# Antibody substitutions against Xanthomonas vasicola filamentous hemagglutinin

The target, filamentous hemagglutinin (possibly a single domain of it): MDNGGALLAGANFDAHVLGTLTNTGSIAGRQLVSLDAGRIEHLGGRISGNQVALTSASDIDIQGRACER

The starting Fv (chains prefixed H: and L:, each numbered sequentially; target residues unprefixed): VH: QVQLQQWGAGLLKPSETLSLTCGVYGESISLQAWSWVRQPPGKRLEWIGEIYPNGQTNYHPSLKSRVTISLDMSKNQFSLNLTSVTAADTAVYFCARLNTDLLFALDPWGQGTLVTVSS VL: DIQMTQSPSFVSASVGDRVTITCRASQGIDSGLAWYQQKPGKAPKLVIYAASNLQSGVPSRFSGSGSGTEFTLTISSLQPEDFATYYCQHSYDSASFGQGTKLEIK

Predicted structure:
């Protein structure tokens, strides 16, 4: 799953990806942003929520701006 | 800097449809969410609703049956329609960016449009 | 519905005073609260987002605190340009505003 745009939710954003989730864009929810993938690559995008939970079967690679609450 | 400018008719008769448009300058409308807020004279701010880039909307329950918020990606604009207006709908109407990088705070705002519904 | 209640409704204060305005939510909203300043005839201006973060361009005399159900906006030393109406707003599952606090010169 690749996100270079905006994935926005009015309350909770929840994604379950078997493979790699690559984010160069924006992922946001008002409350919980929960990303669960085999691998997470956050590469210069933004992940925003009251709470952010990142779960990966392997590594989480962060080369962009961190999550904001 | 992102700027919002709004326009539309400011004087309506009862039962008419309120229609306002907000132009977004300096950013693609597809990157954020967008909101309408109103303020009756001398009263508190009242959230009307919001629209997301995928077209999903969320409306104040008391207005949901009469309100429509729409996106126009080709013009980089979003709009408000409120049907069957009454004097109770007299207010200043603001468009605003629902800024997801600021935990959905409203920033920036349009300049406001006074809409008067004759009694 | 999440109800937002501000107190006080009015503050009469002098330049240089420290002012604290309180906002209470009817249920928990984590840090999903913003503060706005509005002057007559103008659109609101964002002051604080996510309960405690100062918006860019807002003077450091403004600060926000709180989480859950109780939140405060503090102006540490009032300036003439700070006389306005202040609104809190939750952004937890929708948006609703407090009734406002009018800050007037004494």
């Amino acid at each position: 799953m690749d996100n270079g745009g905006a994935l926005l939710a009015g309350a909770n954003f929840d994604a379950h990806v078997l493979g790699t989730l690559t984010n160069t864009g924006s992922i946001a929810g008002r409350q919980l942003v929960s990303l669960d993938a085999g691998r997470i690559e956050h590469l210069g995008g933004r992940i925003s929520g009251n709470q952010v939970a990142l779960t990966s079967a392997s590594d989480i690679d962060i080369q962009g701006r961190a999550c904001e609450r | 800097q992102v700027q919002l400018q709004q326009w539309g008719a400011g004087l309506l008769k009862p039962s008419e449809t309120l229609s306002l448009t907000c132009g977004v300058y300096g950013e693609s409308i597809s990157l954020q969410a967008w909101s309408w807020v109103r303020q009756p004279p001398g009263k508190r701010l009242e959230w009307i609703g919001e629209i997301y880039p995928n077209g999903q909307t969320n409306y104040h329950p008391s207005l949901k049956s009469r309100v429509t918020i729409s996106l126009d990606m080709s013009k980089n604009q979003f709009s408000l329609n409120l049907t069957s207006v009454t004097a109770a709908d007299t207010a200043v109407y603001f468009c605003a960016r629902l800024n997801t990088d600021l935990l959905f705070a409203l920033d920036p705002w349009g300049q406001g449009t006074l809409v008067t519904v004759s009694s | 519905d999440i109800q937002m209640t501000q107190s006080p409704s009015f503050v009469s204060a002098s330049v240089g005073d420290r002012v604290t305005i309180t906002c209470r939510a009817s249920q928990g909203i984590d840090s999903g609260l913003a503060w706005y300043q509005q002057k007559p005839g103008k659109a609101p201006k964002l002051v604080i987002y996510a309960a405690s973060n100062l918006q860019s361009g807002v003077p450091s005399r403004f600060s926000g605190s709180g989480s859950g159900t109780e939140f405060t906006l503090t102006i540490s030393s009032l300036q003439p340009e700070d006389f306005a109406t202040y609104y809190c707003q939750h952004s937890y599952d929708s948006a609703s505003f407090g009734q406002g606090t009018k800050l007037e010169i004494k």

All structures and binding effects here were computed, and none were measured.

## Candidate 1: L:Ile29Leu, L:Ser91Pro, L:Tyr92Leu

These substitutions made predicted binding weaker than that of the starting design, which remained the current lead. L:Ile29 had only grazed Asn50, but in CDR-L3 the backbones of L:Ser91 and L:Tyr92 had hydrogen-bonded to Arg30 and Gln31 respectively, with the tyrosine also resting against Gln31. No reliable pose emerged. Proline may have distorted the loop, though any of the three could be responsible.

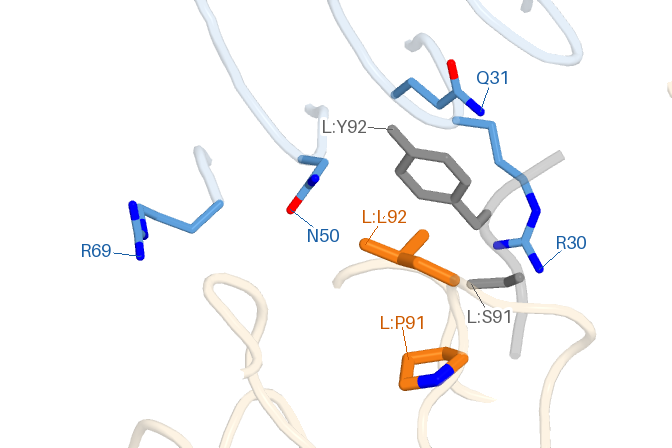
L:Tyr92Leu and L:Ser91Pro near Arg30 and Gln31, with old side chains gray, new ones orange and target residues blue. Dashes in these pictures mark polar contacts in a single prediction; only those that persist from model to model count as bonds in the text.

## Candidate 2: H:Leu103Phe, H:Phe104Tyr, L:Ser31Ile

Within the binding region, this trio had a neutral predicted influence and was not kept. In CDR-H3, H:Tyr104 preserved the ring's packing on Ala28, Gly29 and Arg30 and added hydrogen bonds to the target backbone at Ala9, Ala28 and Gly29. However, H:Phe103 only brushed Gly49 and Cys67, whereas leucine had sat against Gly49 and Asn50. L:Ile31 traded hydrogen bonds with Asn50 and Arg69 for packing on Arg69. Gains and losses may have cancelled.

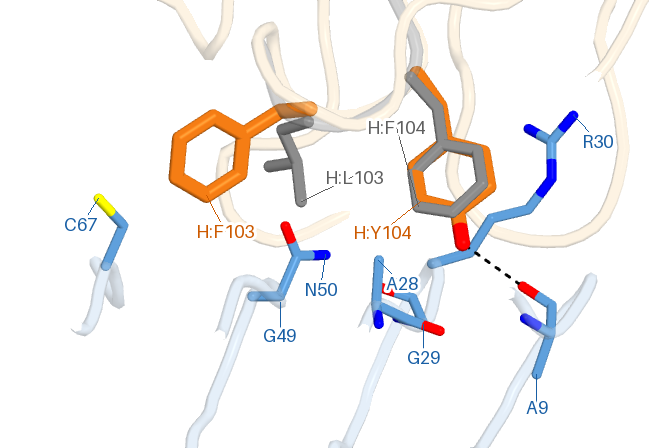
H:Phe104Tyr and H:Leu103Phe with Ala9, Ala28, Arg30, Gly49 and Cys67.

## Candidate 3: H:Tyr52Asp, H:Leu98Gln, H:Thr100Val

With these present, the binder's modelled hold loosened, and the current lead stood. H:Tyr52 in CDR-H2 had covered Leu8 and Gly10, H:Thr100 had lain against Leu8 and Ala28, and H:Leu98 had just reached Arg30. The variant could not be placed reliably. A carboxylate facing nonpolar Leu8 was a plausible culprit, but was not tested alone.

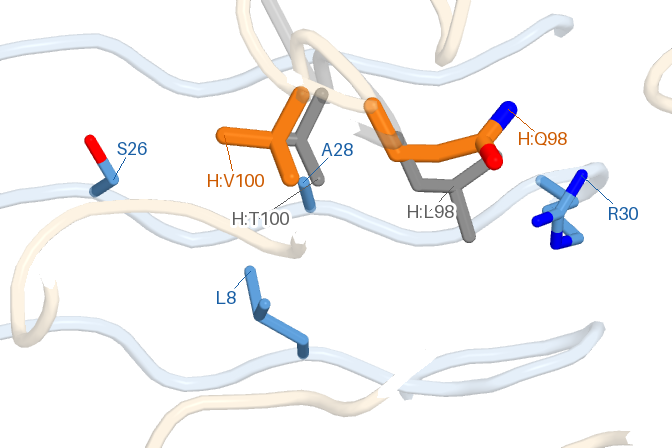
H:Thr100Val and H:Leu98Gln with Leu8, Ala28 and Arg30.

## Candidate 4: H:Leu98Tyr, L:Tyr92Trp

This variant's predicted grip tightened greatly, and it became the current lead. L:Trp92 kept the backbone hydrogen bond and packing with Gln31, while H:Tyr98, like the leucine, only skimmed Arg30. Nearby, H:Leu103 gained packing on Arg30 and L:Ser91 lost its bond to it. Larger aromatics may have fitted this target loop more snugly, but the contacts hardly explained so large a gain, and neither substitution could be credited alone.

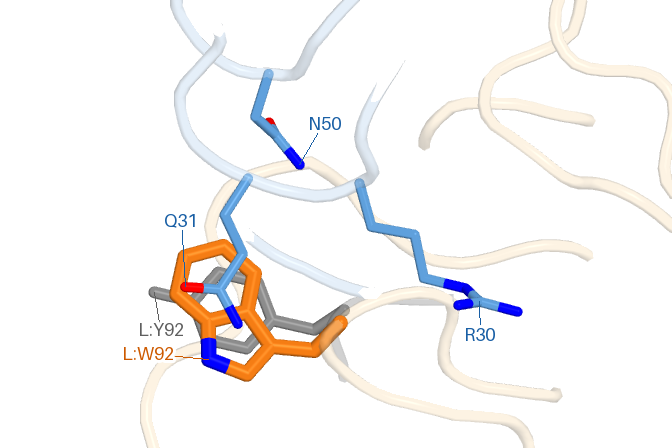
L:Tyr92Trp with Arg30, Gln31 and Asn50.

## Candidate 5: H:Phe104Asn

The H:Phe104Asn variant was predicted to bind far less avidly than the current lead and was dropped. Phenylalanine had lain across Ala28, Gly29 and Arg30; asparagine gave no dependable pose. Alanine and glycine leave a flat surface that suits a ring, and a small polar amide probably could not cover it.

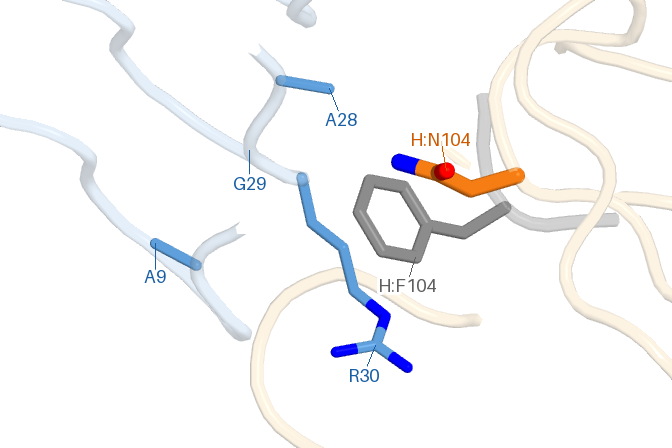
H:Phe104Asn laid onto the earlier design's pose, with Ala28, Gly29 and Arg30.

## Candidate 6: H:Tyr52Asn, H:Tyr98Lys

On a quick pass, this pair seemed to hurt predicted binding badly, and it was discarded. In the current lead, H:Tyr52 both packed on Leu8 and Gly10 and hydrogen-bonded to Arg30. Asparagine lacks that reach, and H:Lys98 would bring a positive charge near Arg30. Either could explain why no trustworthy pose was found.

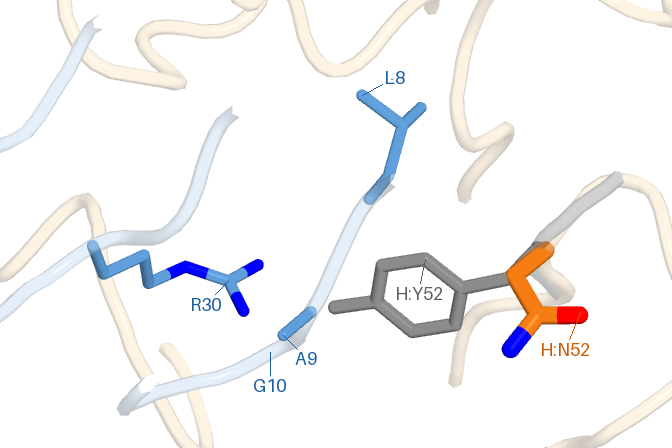
H:Tyr52Asn laid onto the earlier design's pose, with Leu8, Gly10 and Arg30.

## Candidate 7: H:Tyr52Arg, H:Thr100Tyr, L:Gly32Asn

Together these made computed binding much weaker, so the current lead stayed. No convincing pose formed. H:Arg52 replaced Arg30's hydrogen-bond partner with a like charge, H:Tyr100 added bulk where threonine had fitted against Leu8 and Ala28, and L:Asn32 added a side chain where glycine had grazed Asn50. Repulsion and crowding were both possible.

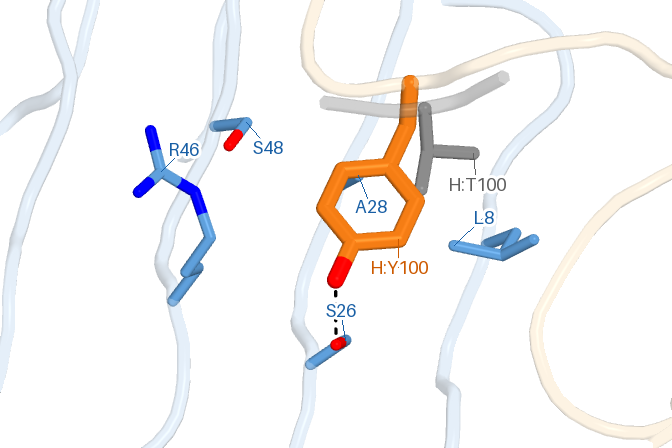
H:Thr100Tyr with Leu8, Ala28 and Ser48.

## Candidate 8: H:Tyr98Gly, L:Asp93Gly

These two glycines in the binding region strongly disfavored predicted binding and were rejected. H:Tyr98 had made only light contact with Arg30, and L:Asp93 with Gly10, Ala11, Arg30 and Gln31, yet the pose became uncertain. Glycine increases backbone flexibility, so the CDR3 loops may have lost their shape.

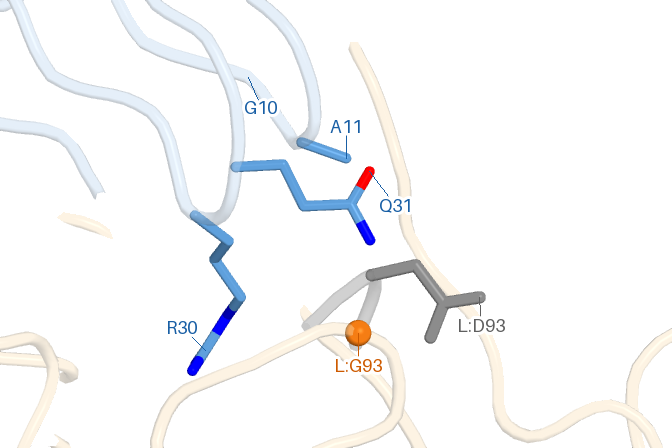
L:Asp93Gly with Gly10, Ala11, Arg30 and Gln31.

## Candidate 9: H:Leu103Ile

With H:Leu103Ile in place, the predicted hold loosened, and leucine was retained. Its packing on Arg30, Gly49 and Asn50 gave way to isoleucine's on Ser48, Gly49 and Arg69, and L:Ser94 lost its backbone hydrogen bond to Arg30. The two are equally hydrophobic, which suggested that branching close to the backbone fitted poorly here.

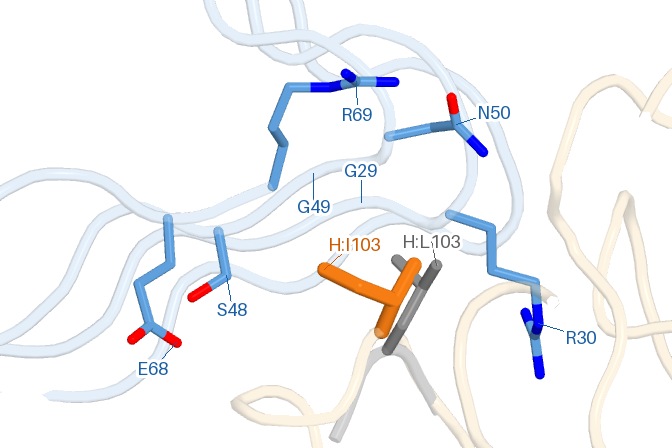
H:Leu103Ile with Arg30, Ser48, Gly49, Asn50 and Arg69.

## Candidate 10: H:Leu31Arg, L:Trp92Tyr

The modelled grip of this variant loosened sharply, leaving the current lead unchanged. In CDR-H1, H:Arg31 skimmed Ala6 and Leu8 as leucine had, and L:Tyr92 kept tryptophan's contacts with Gln31. Around Arg30, H:Tyr98 gained packing, L:Ser91 regained its backbone bond and H:Leu103 lost its packing. This partial reversal of candidate 4 hinted that tryptophan mattered, although the new charge could also have been costly.

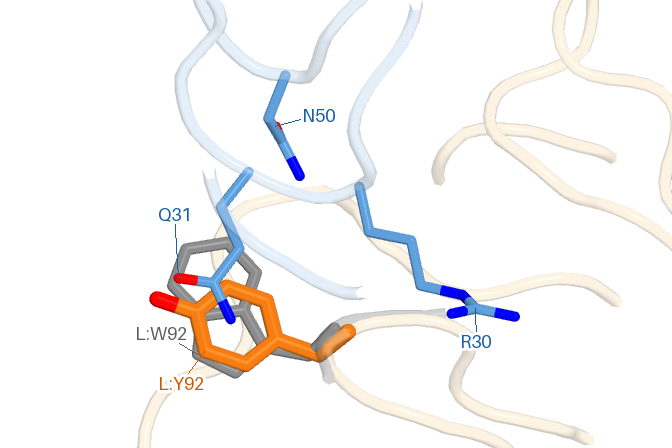
L:Trp92Tyr with Arg30, Gln31 and Asn50.

## Candidate 11: H:Asp101Ser

The H:Asp101Ser variant was expected to bind about as well as the current lead and was not adopted. Aspartate had packed against Arg46 and formed a salt bridge with it, whereas serine scarcely reached Arg46 and Ser48. The ion pair apparently added little, as often happens when water competes for the charges.

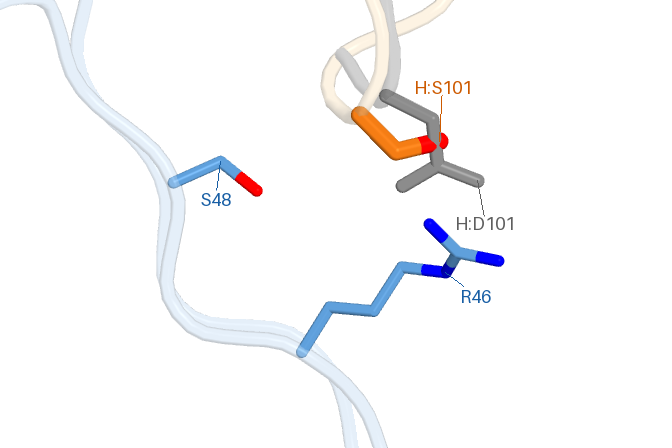
H:Asp101Ser with Arg46 and Ser48.

## Candidate 12: H:Asp101Glu, H:Phe104Tyr, L:Asp93Asn

At first look, this set seemed to help predicted binding, and all three were carried into the new current lead. H:Glu101 kept the packing and salt bridge with Arg46, and L:Asn93 stayed peripheral. H:Tyr104 retained the ring contacts and hydrogen-bonded to the backbone of Ala9 and Ala28. Its hydroxyl was an appealing explanation, but it was not isolated and had also appeared in the neutral candidate 2.

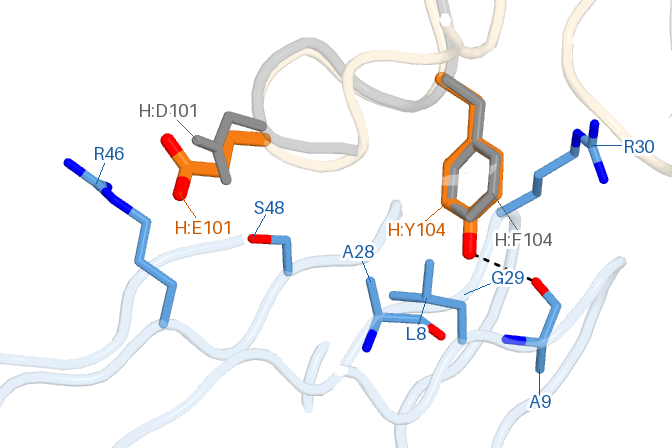
H:Phe104Tyr and H:Asp101Glu with Ala9, Ala28, Arg30 and Arg46.

## Candidate 13: H:Leu103Phe

H:Leu103Phe made predicted binding much stronger and joined the current lead. The side chain left Arg30, Gly49 and Asn50 to lie against Cys67, Glu68 and Arg69. The light chain engaged too: L:Asp30 hydrogen-bonded to Asn50, L:Ala50 packed on Arg69, and the L:Ser91 backbone bonded to Arg69. H:Glu101 lost its Arg46 salt bridge. The same phenylalanine had made only glancing contact in candidate 2, so its benefit probably depended on the surrounding residues.

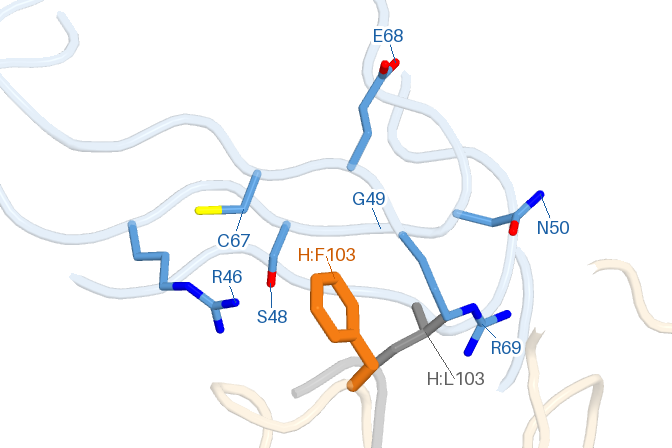
H:Leu103Phe with Gly49, Asn50, Cys67, Glu68 and Arg69.

## Candidate 14: H:Tyr104Leu

Within the binding region, H:Tyr104Leu heavily disfavored modelled binding, and tyrosine stayed. Leucine could offer neither the hydrogen bonds to Ala9 and Ala28 nor a flat face for Ala28, Gly29 and Arg30, and no reliable pose resulted. Since phenylalanine had served without a hydroxyl, the ring was likely the main loss.

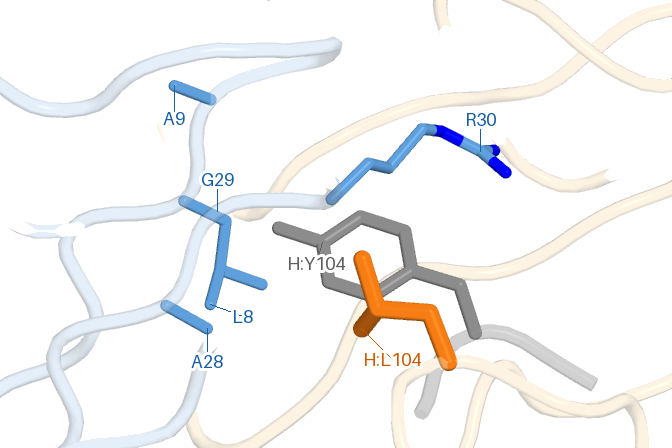
H:Tyr104Leu with Ala9, Ala28, Gly29 and Arg30.

## Candidate 15: H:Leu31Arg, L:Trp92Tyr

With this pair added to the current lead, the predicted hold loosened, and neither was kept. H:Arg31 now hydrogen-bonded to the Gly4 backbone, L:Tyr92 preserved the Gln31 contacts, and L:Ser91 gained a hydrogen bond to Arg69. H:Tyr98, however, lost the one it had by then formed with Arg30. As in candidate 10, the contacts around Arg30 shifted, and the two substitutions could not be separated.

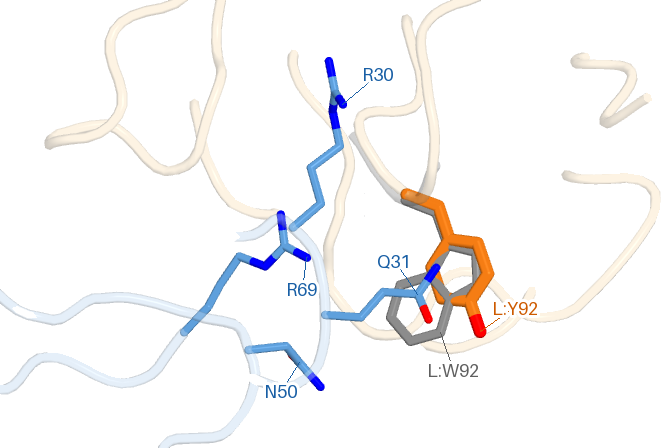
L:Trp92Tyr with Arg30, Gln31 and Arg69.

## Candidate 16: H:Leu31Val, H:Gln32Trp

This variant's computed grip loosened, so the current lead held. Before and after, H:31 only brushed Ala6 and Leu8, and H:32 only Leu8. The H:Thr100 backbone gained a hydrogen bond to Ser48 and H:Glu101 recovered its salt bridge, so the contacts did not account for the decline.

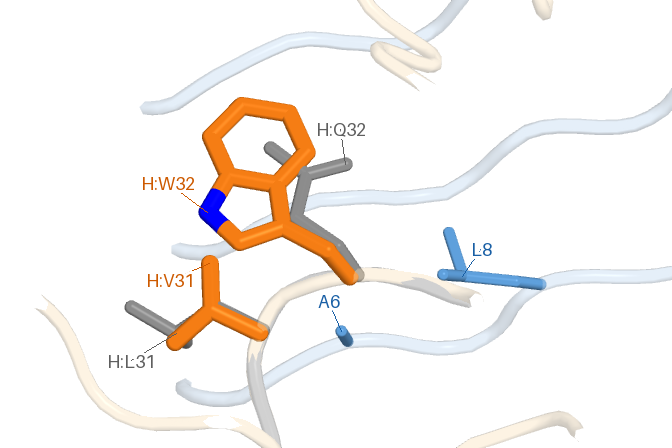
H:Leu31Val and H:Gln32Trp with Ala6 and Leu8.

## Candidate 17: H:Gln32Ile

The H:Gln32Ile variant was predicted to bind far less avidly than the current lead and was set aside. Contact with Leu8 stayed marginal, but H:Tyr104 lost its packing on Ala28, and the L:Ser91 backbone bond moved from Arg69 to Arg30. H:Phe103 gained packing on Gly49, and the Arg46 salt bridge returned. Glutamine may have supported the neighboring loops in a way that hydrophobic replacements could not.

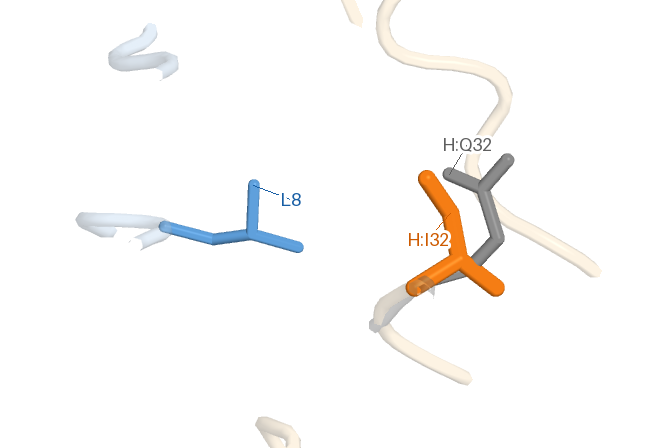
H:Gln32Ile beside Leu8.

## The best design and what this target wants

Candidate 13 was best overall, with a confidently modelled interface and far stronger predicted binding than the start. It carried H:Leu98Tyr, H:Asp101Glu, H:Leu103Phe, H:Phe104Tyr, L:Tyr92Trp and L:Asp93Asn.

Its sequence: VH: QVQLQQWGAGLLKPSETLSLTCGVYGESISLQAWSWVRQPPGKRLEWIGEIYPNGQTNYHPSLKSRVTISLDMSKNQFSLNLTSVTAADTAVYFCARYNTELFYALDPWGQGTLVTVSS VL: DIQMTQSPSFVSASVGDRVTITCRASQGIDSGLAWYQQKPGKAPKLVIYAASNLQSGVPSRFSGSGSGTEFTLTISSLQPEDFATYYCQHSWNSASFGQGTKLEIK

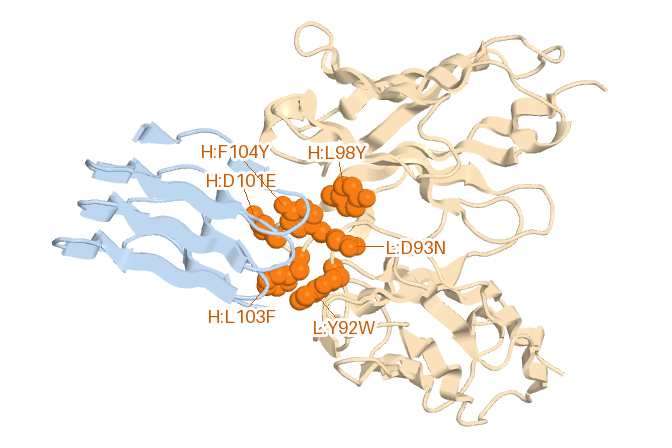
The final complex, with the target pale blue, the binder pale orange and side chains that differ from the start as orange spheres.

The predictions favored aromatic side chains. The clearest cases were a ring at H:104 over Ala28, Gly29 and Arg30, with tyrosine also bonding to the target backbone, and phenylalanine at H:103 against Cys67, Glu68 and Arg69 once the other substitutions were in place. Support for H:Tyr98 beside Arg30, L:Trp92 on Gln31, and H:Tyr52 and compact H:Thr100 on Leu8 came only from combined changes. Arg30 also held a salt bridge with H:Glu50, which was never varied, whereas the salt bridge from H:101 to Arg46 appeared dispensable.

The predictions disfavored asparagine or leucine at H:104, isoleucine at H:103 or H:32, and combinations that put positive charge near Arg30 or glycine or proline into the CDR3 loops. They also favored keeping H:Gln32, even though it scarcely touched the target.